# Substitutions in an antibody Fv against a Mesorhizobium DUF982 protein

The binder covers a helical face and an adjoining loop of a DUF982 domain-containing protein from an unclassified Mesorhizobium. The helices present hydrophobic side chains bordered by charged ones, while the loop is rich in arginine and serine.

Target, possibly one domain of the protein: MLTFSSPVRVKSPRIGITREVNNVETAAEELLTWRSRSITWKAAIAACLAAKEGTGTAEEARAKFQIAAKAYGVLR

Starting Fv: VH: EVQLVQSGAEVKKPGESLKISCQAFGYGLKGIFIEWIRQMPGQGLEWIGLILIDFSLPNYNENFKGQATLSADKSSSTAYLQWSSLKASDTAMYFCAREEIVEGPVTAIDYWGQGTMVTVSS VL: DVVMTQTPLSLPVTPGEPASISCTSGQSLDDDDGDTFIHWYLQKPGQSPKLLIYKSSYRASGVPDRFSGSGSGTDFTLKISRVEAEDVGVYFCSQFTDGLVTFGQGTKLEIK

Predicted starting complex, target first:
Amino acid sequence: MLTFSSPVRVKSPRIGITREVNNVETAAEELLTWRSRSITWKAAIAACLAAKEGTGTAEEARAKFQIAAKAYGVLR
Amino acid sequence: EVQLVQSGAEVKKPGESLKISCQAFGYGLKGIFIEWIRQMPGQGLEWIGLILIDFSLPNYNENFKGQATLSADKSSSTAYLQWSSLKASDTAMYFCAREEIVEGPVTAIDYWGQGTMVTVSS
Amino acid sequence: DVVMTQTPLSLPVTPGEPASISCTSGQSLDDDDGDTFIHWYLQKPGQSPKLLIYKSSYRASGVPDRFSGSGSGTDFTLKISRVEAEDVGVYFCSQFTDGLVTFGQGTKLEIK
């Protein structure tokens, strides 16, 4: 299961509308649009990959994505 | 060592479609963006877009949406560039390149394929 | 769209002398971690581009120390302390901003 227990809400960089990120694939998709390859960004994408492979969990990916979203300034 | 091997050169007529492959080999294949870049003869580099192979998730240069389609086959670590309705102005060397995103300090395009020359002429 | 402006476009150099190439961007390339997302590539004649400098100032593996990069914000420089014949080719800067990659126009370095 790659679905988050609750969504992570982020601001869309194009139009300022909140996007609800509900799963690992959507989180990876959102990360791809960001300009930064920071440490928190790398941790988020790595957690998404681990969840996809079954070596990590969707909730770990959610946690790392939320941290990266906060660091990037898009967390709502 | 990462190696990117592209499919061979192609000669096309205007209106035909194109599909180029780029197969990744070597250590660290997880967490790879495959970037697609073209270079028209005697000119600079144009970024087409990228794809994260593990998820088959593309992100495009807006100038090439509707023309380029990026896809991937995770099981063979192969990325594909498809181009619809080629024009003579699409004559270029097409490169795939890697950006490693999980391990190591480098977060830039660091390995390039050998290129695929595509010639579009009547 | 981030525009990368690269100067000069043509750079003839006498062997053994220094060379300097500039890039400017339309927006800051600095991120929140203090990294600067500009990279430099060399494309030797008939070859694919190769990474020289990443994140403004870090040399890629195997790149001689006569190559150095610097700059932050919107102004960036690649320097070669002593040009050698093998350095001939086209130099590109590149940036990554908002999920997009952009290249400078290229600087053709030639031996006089």
């Amino acid at each position: 299961m790659l679905t988050f227990s609750s969504p992570v809400r982020v601001k869309s960089p194009r139009i300022g509308i909140t996007r609800e990120v509900n799963n690992v694939e959507t989180a990876a998709e959102e990360l791809l649009t960001w300009r930064s390859r920071s440490i928190t960004w790398k941790a988020a994408i790595a957690a998404c990959l681990a969840a996809k492979e079954g070596t990590g969990t969707a909730e770990e990916a959610r946690a790392k994505f939320q941290i990266a979203a906060k660091a990037y300034g898009v967390l709502r | 060592e990462v190696q990117l091997v592209q499919s061979g050169a192609e000669v096309k007529k205007p209106g035909e479609s194109l599909k180029i492959s780029c197969q990744a080999f070597g250590y660290g294949l997880k967490g790879i963006f495959i970037e697609w870049i073209r270079q028209m003869p005697g000119q600079g580099l144009e970024w087409i877009g990228l794809i994260l192979i593990d998820f088959s998730l593309p992100n495009y240069n807006e100038n090439f949406k509707g023309q380029a389609t990026l896809s991937a086959d995770k099981s063979s670590s192969t990325a594909y560039l498809q181009w619809s309705s080629l024009k003579a102005s699409d004559t270029a060397m097409y490169f795939c390149a890697r950006e490693e995103i999980v391990e190591g300090p480098v977060t830039a395009i660091d390995y390039w394929g050998q290129g695929t020359m595509v010639t579009v002429s009547s | 769209d981030v525009v990368m402006t690269q100067t000069p476009l043509s750079l003839p150099v006498t062997p053994g002398e220094p060379a300097s190439i500039s890039c400017t961007s339309g927006q800051s390339l600095d991120d929140d971690d203090g990294d600067t997302f500009i990279h430099w590539y060399l494309q030797k004649p008939g070859q694919s581009p190769k990474l020289l400098i990443y994140k403004s100032s870090y040399r890629a593996s195997g790149v001689p120390d006569r190559f150095s990069g610097s700059g932050s914000g919107t102004d960036f420089t690649l320097k070669i302390s002593r040009v050698e014949a093998e350095d001939v080719g086209v130099y590109f800067c590149s940036q990554f901003t908002d999920g997009l990659v952009t290249f400078g126009q290229g600087t053709k370095l030639e031996i006089k």

All structures and binding changes here are computed, and none is confirmed by measurement. Numbering runs sequentially along each chain rather than following an antibody scheme. Binder residues carry VH or VL, and residues without a chain label belong to the target.

## VH leucine 52 to phenylalanine

Following this substitution, the complex shows improved predicted binding. VH Leu52, in CDR-H2, rests against Leu32 and Ile45, and the ring keeps both partners, probably filling the hydrophobic space between them more fully. VL Asp33 also gains contact with Ile39. This mutant becomes the best design so far.

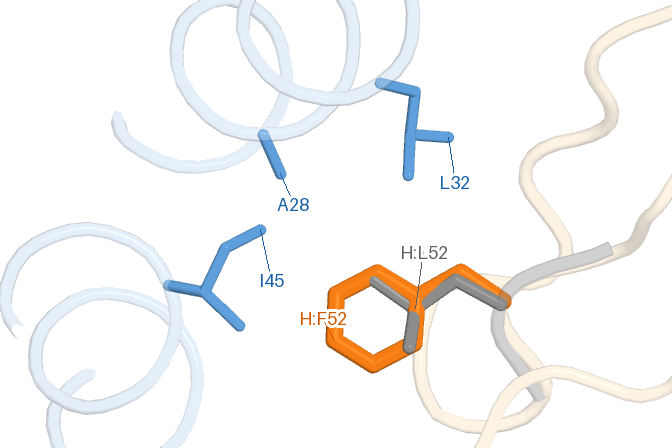
VH leucine 52 to phenylalanine beside Ala28, Leu32 and Ile45, with the old side chain gray, the new one orange and target residues blue. In every panel, a dashed line is a polar contact in that particular model; the text follows the consensus of the predictions, so the two can differ.

## VH glycine 104 to proline

Once this substitution is made, the binder is expected to grip far more loosely than the best design so far. VH Gly104, in CDR-H3, hydrogen-bonds to Lys42 through its backbone, whereas proline only grazes that residue. Proline restricts the backbone and lacks an amide hydrogen, either of which could cost the bond. Glycine stays.

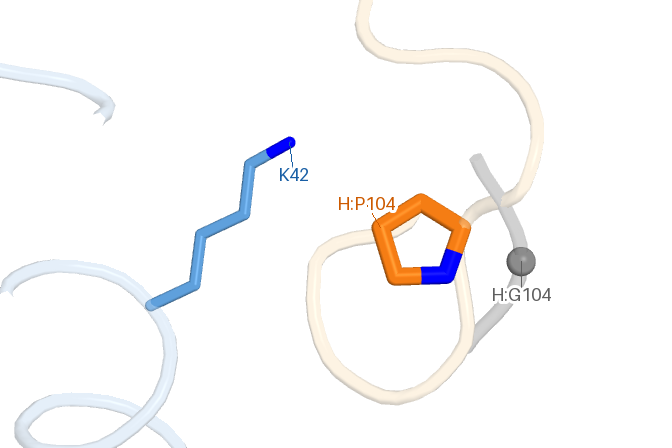
VH glycine 104 to proline, with the target's Lys42.

## VH lysine 30 to arginine and VH phenylalanine 52 to valine

With both applied, predicted binding is greatly reduced. In CDR-H1, VH Arg30 preserves the lysine's packing and salt bridge with Glu53. VH Val52 still meets Leu32 but no longer reaches Ile45. The shorter side chain is the likelier cause, consistent with phenylalanine outperforming leucine, although the pair is not separated. Neither is kept.

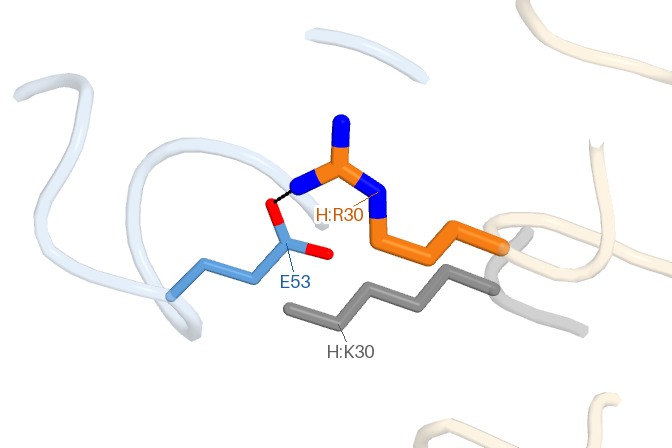
VH lysine 30 to arginine, with the target's Glu53.

## VL threonine 97 to phenylalanine

Following this substitution, modelled binding is essentially unchanged. VL Thr97, in CDR-L3, only brushes Arg35, while phenylalanine lies against it. Aromatic rings can pair well with arginine, but the added contact brings no evident benefit, and threonine stays.

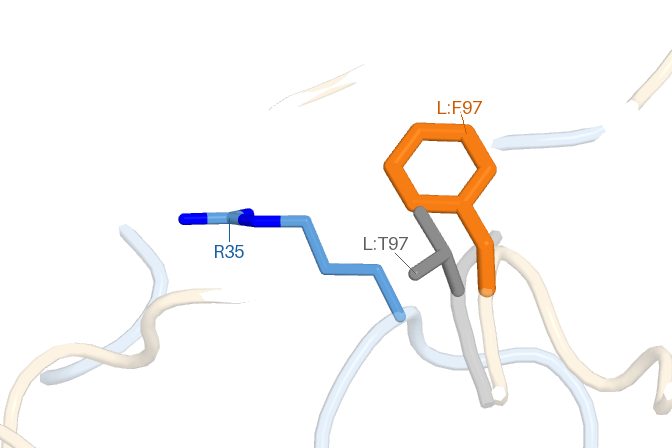
VL threonine 97 to phenylalanine, with the target's Arg35.

## VL aspartate 32 to arginine and VL valine 101 to leucine

Once both are made, the binder is predicted to grip more tightly. VL Asp32, in CDR-L1, has no stable partner, but arginine is long enough to donate a hydrogen bond to the Lys70 backbone. VL position 101, in CDR-L3, makes no lasting target contact as either residue.

Elsewhere, VH Phe52 gains Ala28 and Leu49, and VL Asp31 bonds to Ser36. VL Asp33 loses Ile39, and VH Asn59 loses its bond to the Leu32 backbone. Arginine offers the more direct explanation, but the gain belongs to the pair, and both are carried forward.

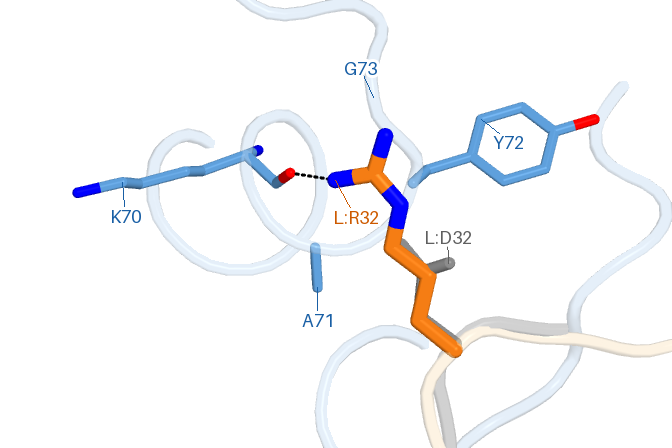
VL aspartate 32 to arginine near Lys70, Ala71, Tyr72 and Gly73, with the old binder laid onto the new pose.

## VL phenylalanine 96 to tyrosine and VL aspartate 98 to threonine

With these CDR-L3 substitutions applied, computed binding is reduced. VL Phe96 lies against Thr33 and Trp34, whereas tyrosine meets Arg37 instead. VL position 98 trades a glancing contact with Arg14 for one with Arg35, and VH Phe52 loses Ala28. The added hydroxyl may displace the ring, but losing a negative charge near arginines could also matter. Both are dropped.

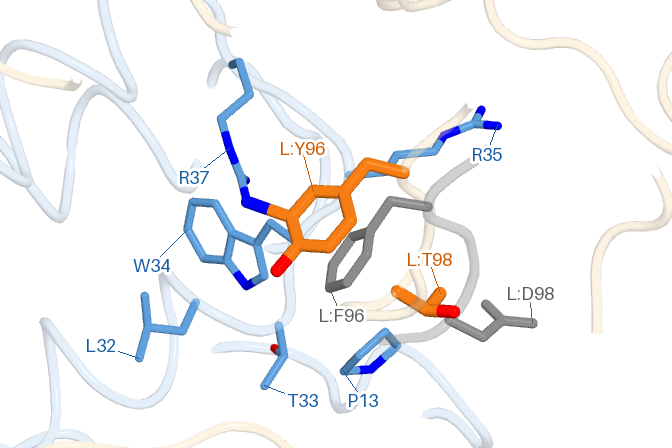
VL phenylalanine 96 to tyrosine and VL aspartate 98 to threonine, with Pro13, Leu32, Thr33, Trp34, Arg35 and Arg37.

## VL serine 28 to alanine

Following this substitution, predicted binding is impaired. VL position 28, in CDR-L1, bonds to Arg35 through its backbone with either side chain. VL Phe96 gains Arg37 while VH Asn59 loses Leu32, which does not clearly explain the decline. Serine stays.

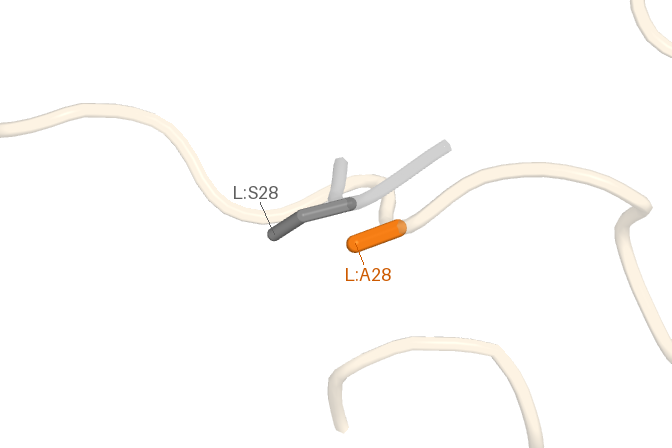
VL serine 28 to alanine, with no target residue close enough to be drawn.

## VL phenylalanine 37 to tryptophan

Once this substitution is made, the binder is expected to hold the target more tightly. Both rings, in CDR-L1, lie along Arg35, Ser36 and Arg37. The broader indole probably supports this arginine-rich loop better. Around it, VH Phe33 gains contact with Arg37, VH Thr107 hydrogen-bonds to Lys42, and the VL Phe96 backbone bonds to Arg35. This mutant is now the best design so far.

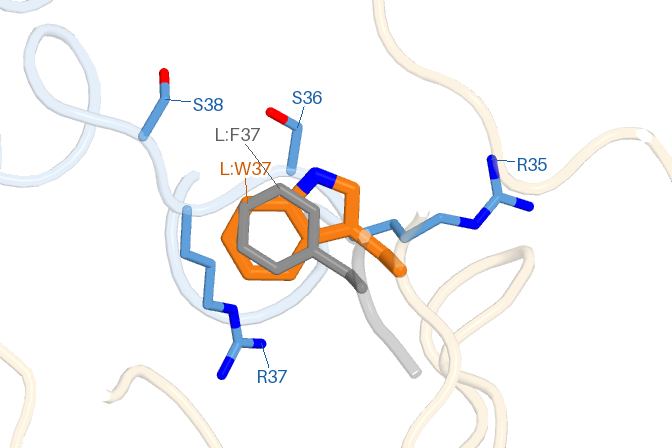
VL phenylalanine 37 to tryptophan, with Arg35, Ser36, Arg37 and Ser38.

## VL threonine 97 to phenylalanine and VL glycine 99 to threonine

With both applied, modelled binding is weaker. VL Thr97 now hydrogen-bonds to Arg35, which phenylalanine only skims. VL Thr99 makes firmer contact with Thr33 than glycine does, but the backbone bonds from VL Ser28 and VL Phe96 to Arg35 disappear, as does the bond from VL Arg32 to Lys70.

VL Phe97 is neutral in the earlier design, so the cost may come from replacing glycine or from removing a bond that threonine has since acquired. Neither substitution is kept.

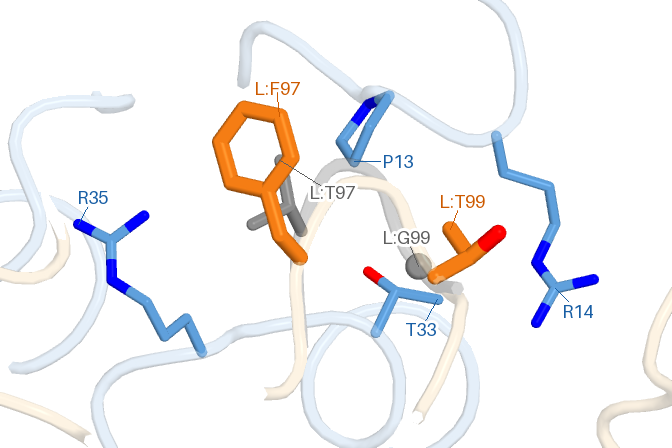
VL glycine 99 to threonine and VL threonine 97 to phenylalanine, with Pro13, Arg14, Thr33 and Arg35.

## VH leucine 57 to arginine

Following this substitution, predicted binding is severely impaired. VH Leu57, in CDR-H2, packs against Glu25, Ala28 and Glu29. Arginine replaces that packing with salt bridges to both glutamates, and VH Thr107 loses its bond to Lys42. Despite the acidic neighbors, a close nonpolar fit seems worth more here than charge pairing, which carries a desolvation cost. Leucine stays.

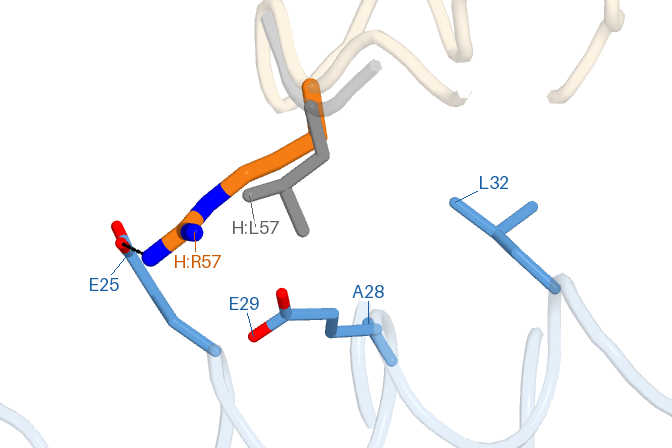
VH leucine 57 to arginine, with Glu25, Ala28, Glu29 and Leu32.

## VH isoleucine 101 to leucine

Once this substitution is made, the binder is predicted to grip about as tightly as before. Both isomers, in CDR-H3, contact Trp41 and Ile45, suggesting that this patch tolerates either branching pattern. Other contacts shift both ways: VH Val102 gains Ala46, for example, while VH Thr107 loses its bond to Lys42. Isoleucine is retained.

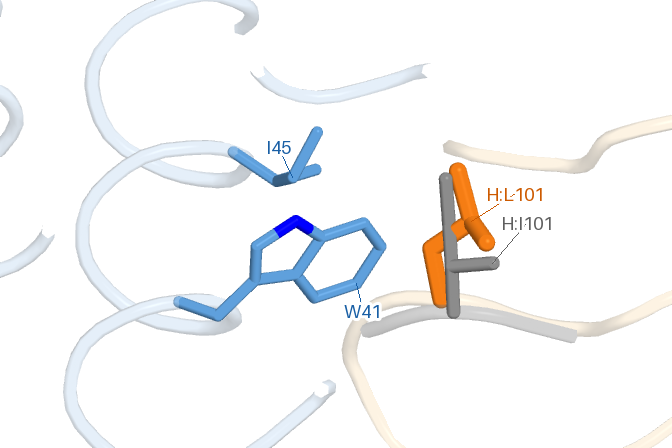
VH isoleucine 101 to leucine, with Trp41 and Ile45.

## VL aspartate 33 to glutamate

With this substitution applied, computed binding is maintained. Either carboxylate hydrogen-bonds from CDR-L1 to Ser38, so the site appears to accommodate the extra length without profiting from it. Aspartate is retained.

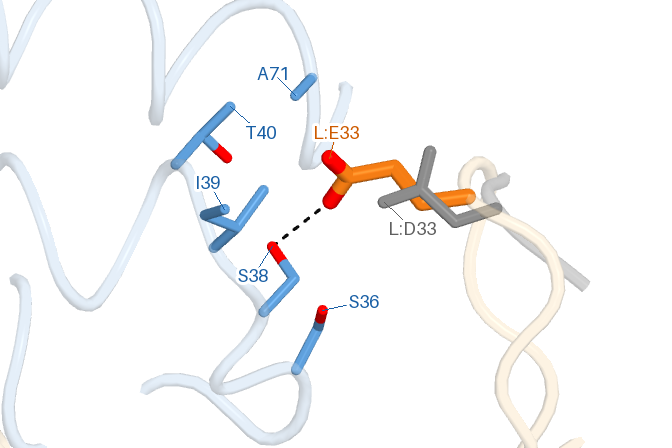
VL aspartate 33 to glutamate, with Ser36, Ser38, Ile39, Thr40 and Ala71.

## VH proline 58 to isoleucine

Following this substitution, modelled binding is impaired. VH Pro58 has only marginal contact with Leu32, and isoleucine has no consistent partner. VH Phe52 loses Ala28, and the CDR-H3 contacts with Lys42 rearrange. Proline may therefore act indirectly, by shaping CDR-H2, and it stays.

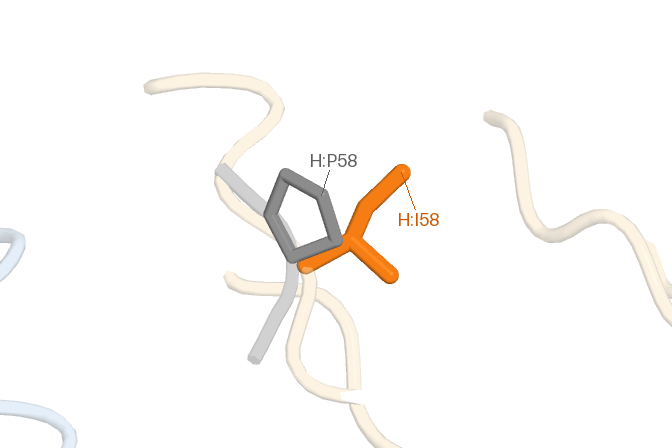
VH proline 58 to isoleucine, with no target residue near enough to be shown.

## VH asparagine 59 to methionine and VL threonine 97 to isoleucine

Once both are made, the binder is expected to grip more loosely. VH Asn59, in CDR-H2, contacts Leu32 and hydrogen-bonds to Arg14. Methionine keeps Leu32 and adds Thr33 but gives up the bond. VL Ile97 likewise loses threonine's bond to Arg35, and the backbone bonds from VL Ser28 and VL Phe96 to Arg35 go too. Extra nonpolar surface apparently fails to repay these losses, though each substitution's share is unknown. Both are dropped.

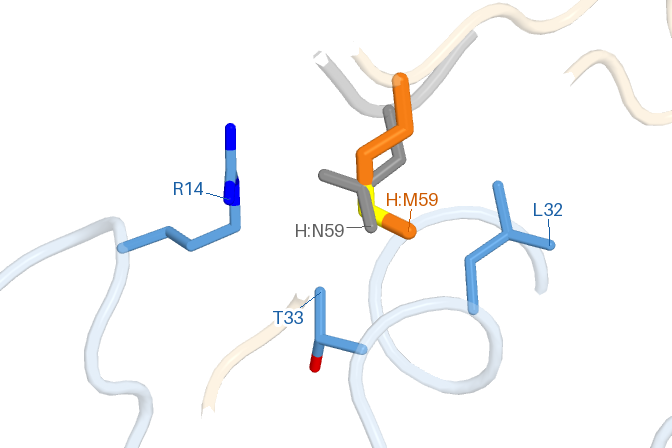
VH asparagine 59 to methionine, with Arg14, Leu32 and Thr33.

## VL phenylalanine 96 to serine and VL aspartate 98 to threonine

With both applied, predicted binding falls sharply. VL Phe96 now contacts Leu32, Thr33, Trp34 and Arg37 and bonds to Arg35 through its backbone, whereas serine retains only a faint contact with Arg37. VL Thr98 settles against Arg35, leaving Pro13 and Arg14, which aspartate grazes. VH Phe33 and VH Phe52 also lose contacts.

The fall exceeds that of the tyrosine mutant, as might follow from removing the ring altogether, but both mutants carry VL Thr98 and their backgrounds differ. Neither substitution is kept.

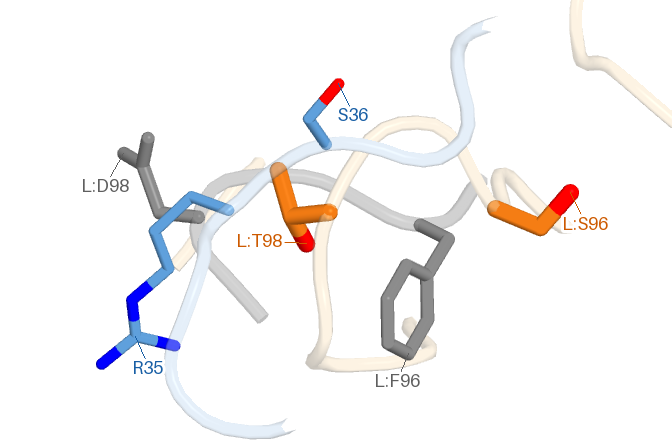
VL phenylalanine 96 to serine and VL aspartate 98 to threonine near Arg35 and Ser36, with the old binder laid onto the new pose.

## VL aspartate 31 to asparagine

Following this substitution, computed binding is greatly impaired. Asparagine keeps the hydrogen bond from CDR-L1 to Ser36 but loses the packing there. VL Leu29 also loses Arg35, VL Arg32 loses Lys70, and VH Thr107 loses its bond to Lys42. Because the two side chains are similar in size, the negative charge probably matters beside this basic loop. Aspartate stays.

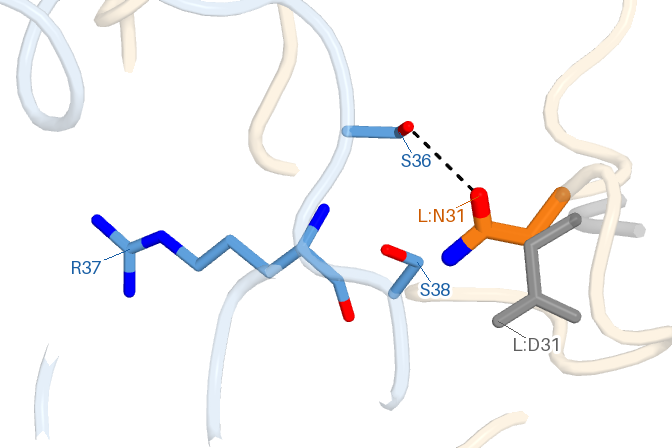
VL aspartate 31 to asparagine near Ser36, Arg37 and Ser38, with the old binder laid onto the new pose.

## VH leucine 57 to valine and VL aspartate 98 to threonine

Once both are made, the binder is predicted to grip far more loosely. VH Val57 keeps Glu25 and Glu29 but exchanges Ala28 for Leu32. VL position 98 remains barely in reach of Pro13 and Arg14, and the bonds from VH Thr107 to Lys42 and VL Phe96 to Arg35 are lost. Valine and arginine both forfeit Ala28, hinting that leucine's shape matters, but VL Thr98 may contribute too. Both are dropped.

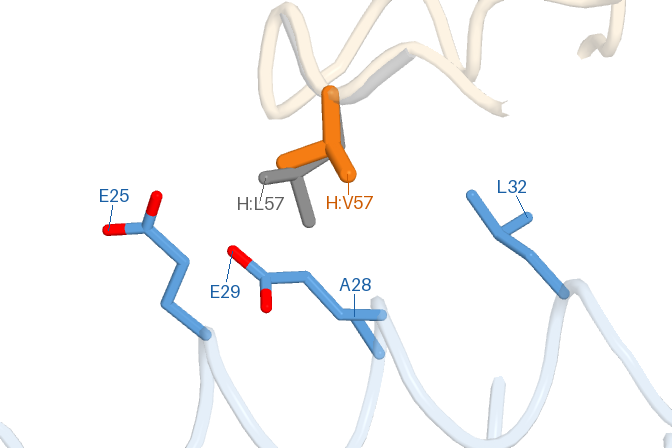
VH leucine 57 to valine, with Glu25, Ala28, Glu29 and Leu32.

## The final design

The best design overall combines VH leucine 52 to phenylalanine with VL aspartate 32 to arginine, VL phenylalanine 37 to tryptophan and VL valine 101 to leucine. Its predicted binding is far better than the starting design's, and its interface is modelled with confidence.

Final Fv: VH: EVQLVQSGAEVKKPGESLKISCQAFGYGLKGIFIEWIRQMPGQGLEWIGLIFIDFSLPNYNENFKGQATLSADKSSSTAYLQWSSLKASDTAMYFCAREEIVEGPVTAIDYWGQGTMVTVSS VL: DVVMTQTPLSLPVTPGEPASISCTSGQSLDDRDGDTWIHWYLQKPGQSPKLLIYKSSYRASGVPDRFSGSGSGTDFTLKISRVEAEDVGVYFCSQFTDGLLTFGQGTKLEIK

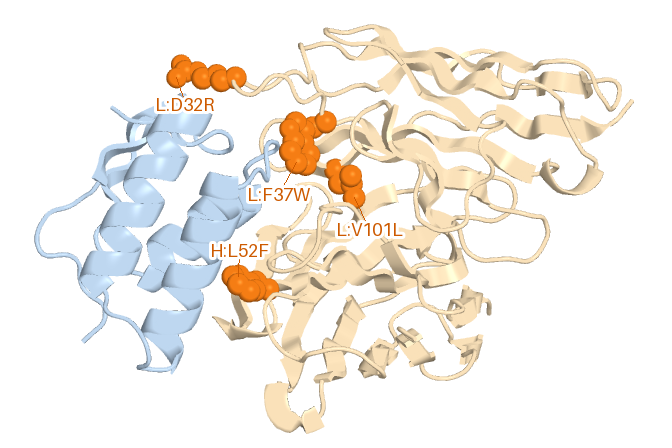
The whole final complex, with the target pale blue, the binder pale orange and side chains that differ from the start as orange spheres.

## What this target wants from a binder

On the helices, the predictions favor large, well-fitted hydrophobic side chains: VH Phe52 across Ala28, Leu32, Ile45 and Leu49, VH Leu57 against Ala28, and isoleucine or leucine at VH 101 against Trp41 and Ile45. VH Phe33 and VH Phe55 also make broad contact, and VH Glu99 pairs with Arg37, but these positions are untested.

Along the loop from Arg35 to Ser38, the predictions favor tryptophan at VL 37, aspartate at VL 31 and either acidic residue at VL 33. Evidence from paired substitutions also supports VL Phe96, VL Arg32 reaching the Lys70 backbone, and polar partners for Arg14 and Arg35 at VH 59 and VL 97. VH Gly104, VH Pro58 and VL Ser28 are best kept, possibly for their effects on loop shape.

The predictions argue against proline at VH 104, arginine at VH 57 and neutralizing VL Asp31. Shrinking VH 52 or VL 96 looks risky, as does VL Thr98, which is never tested alone but appears only in mutants predicted to bind worse.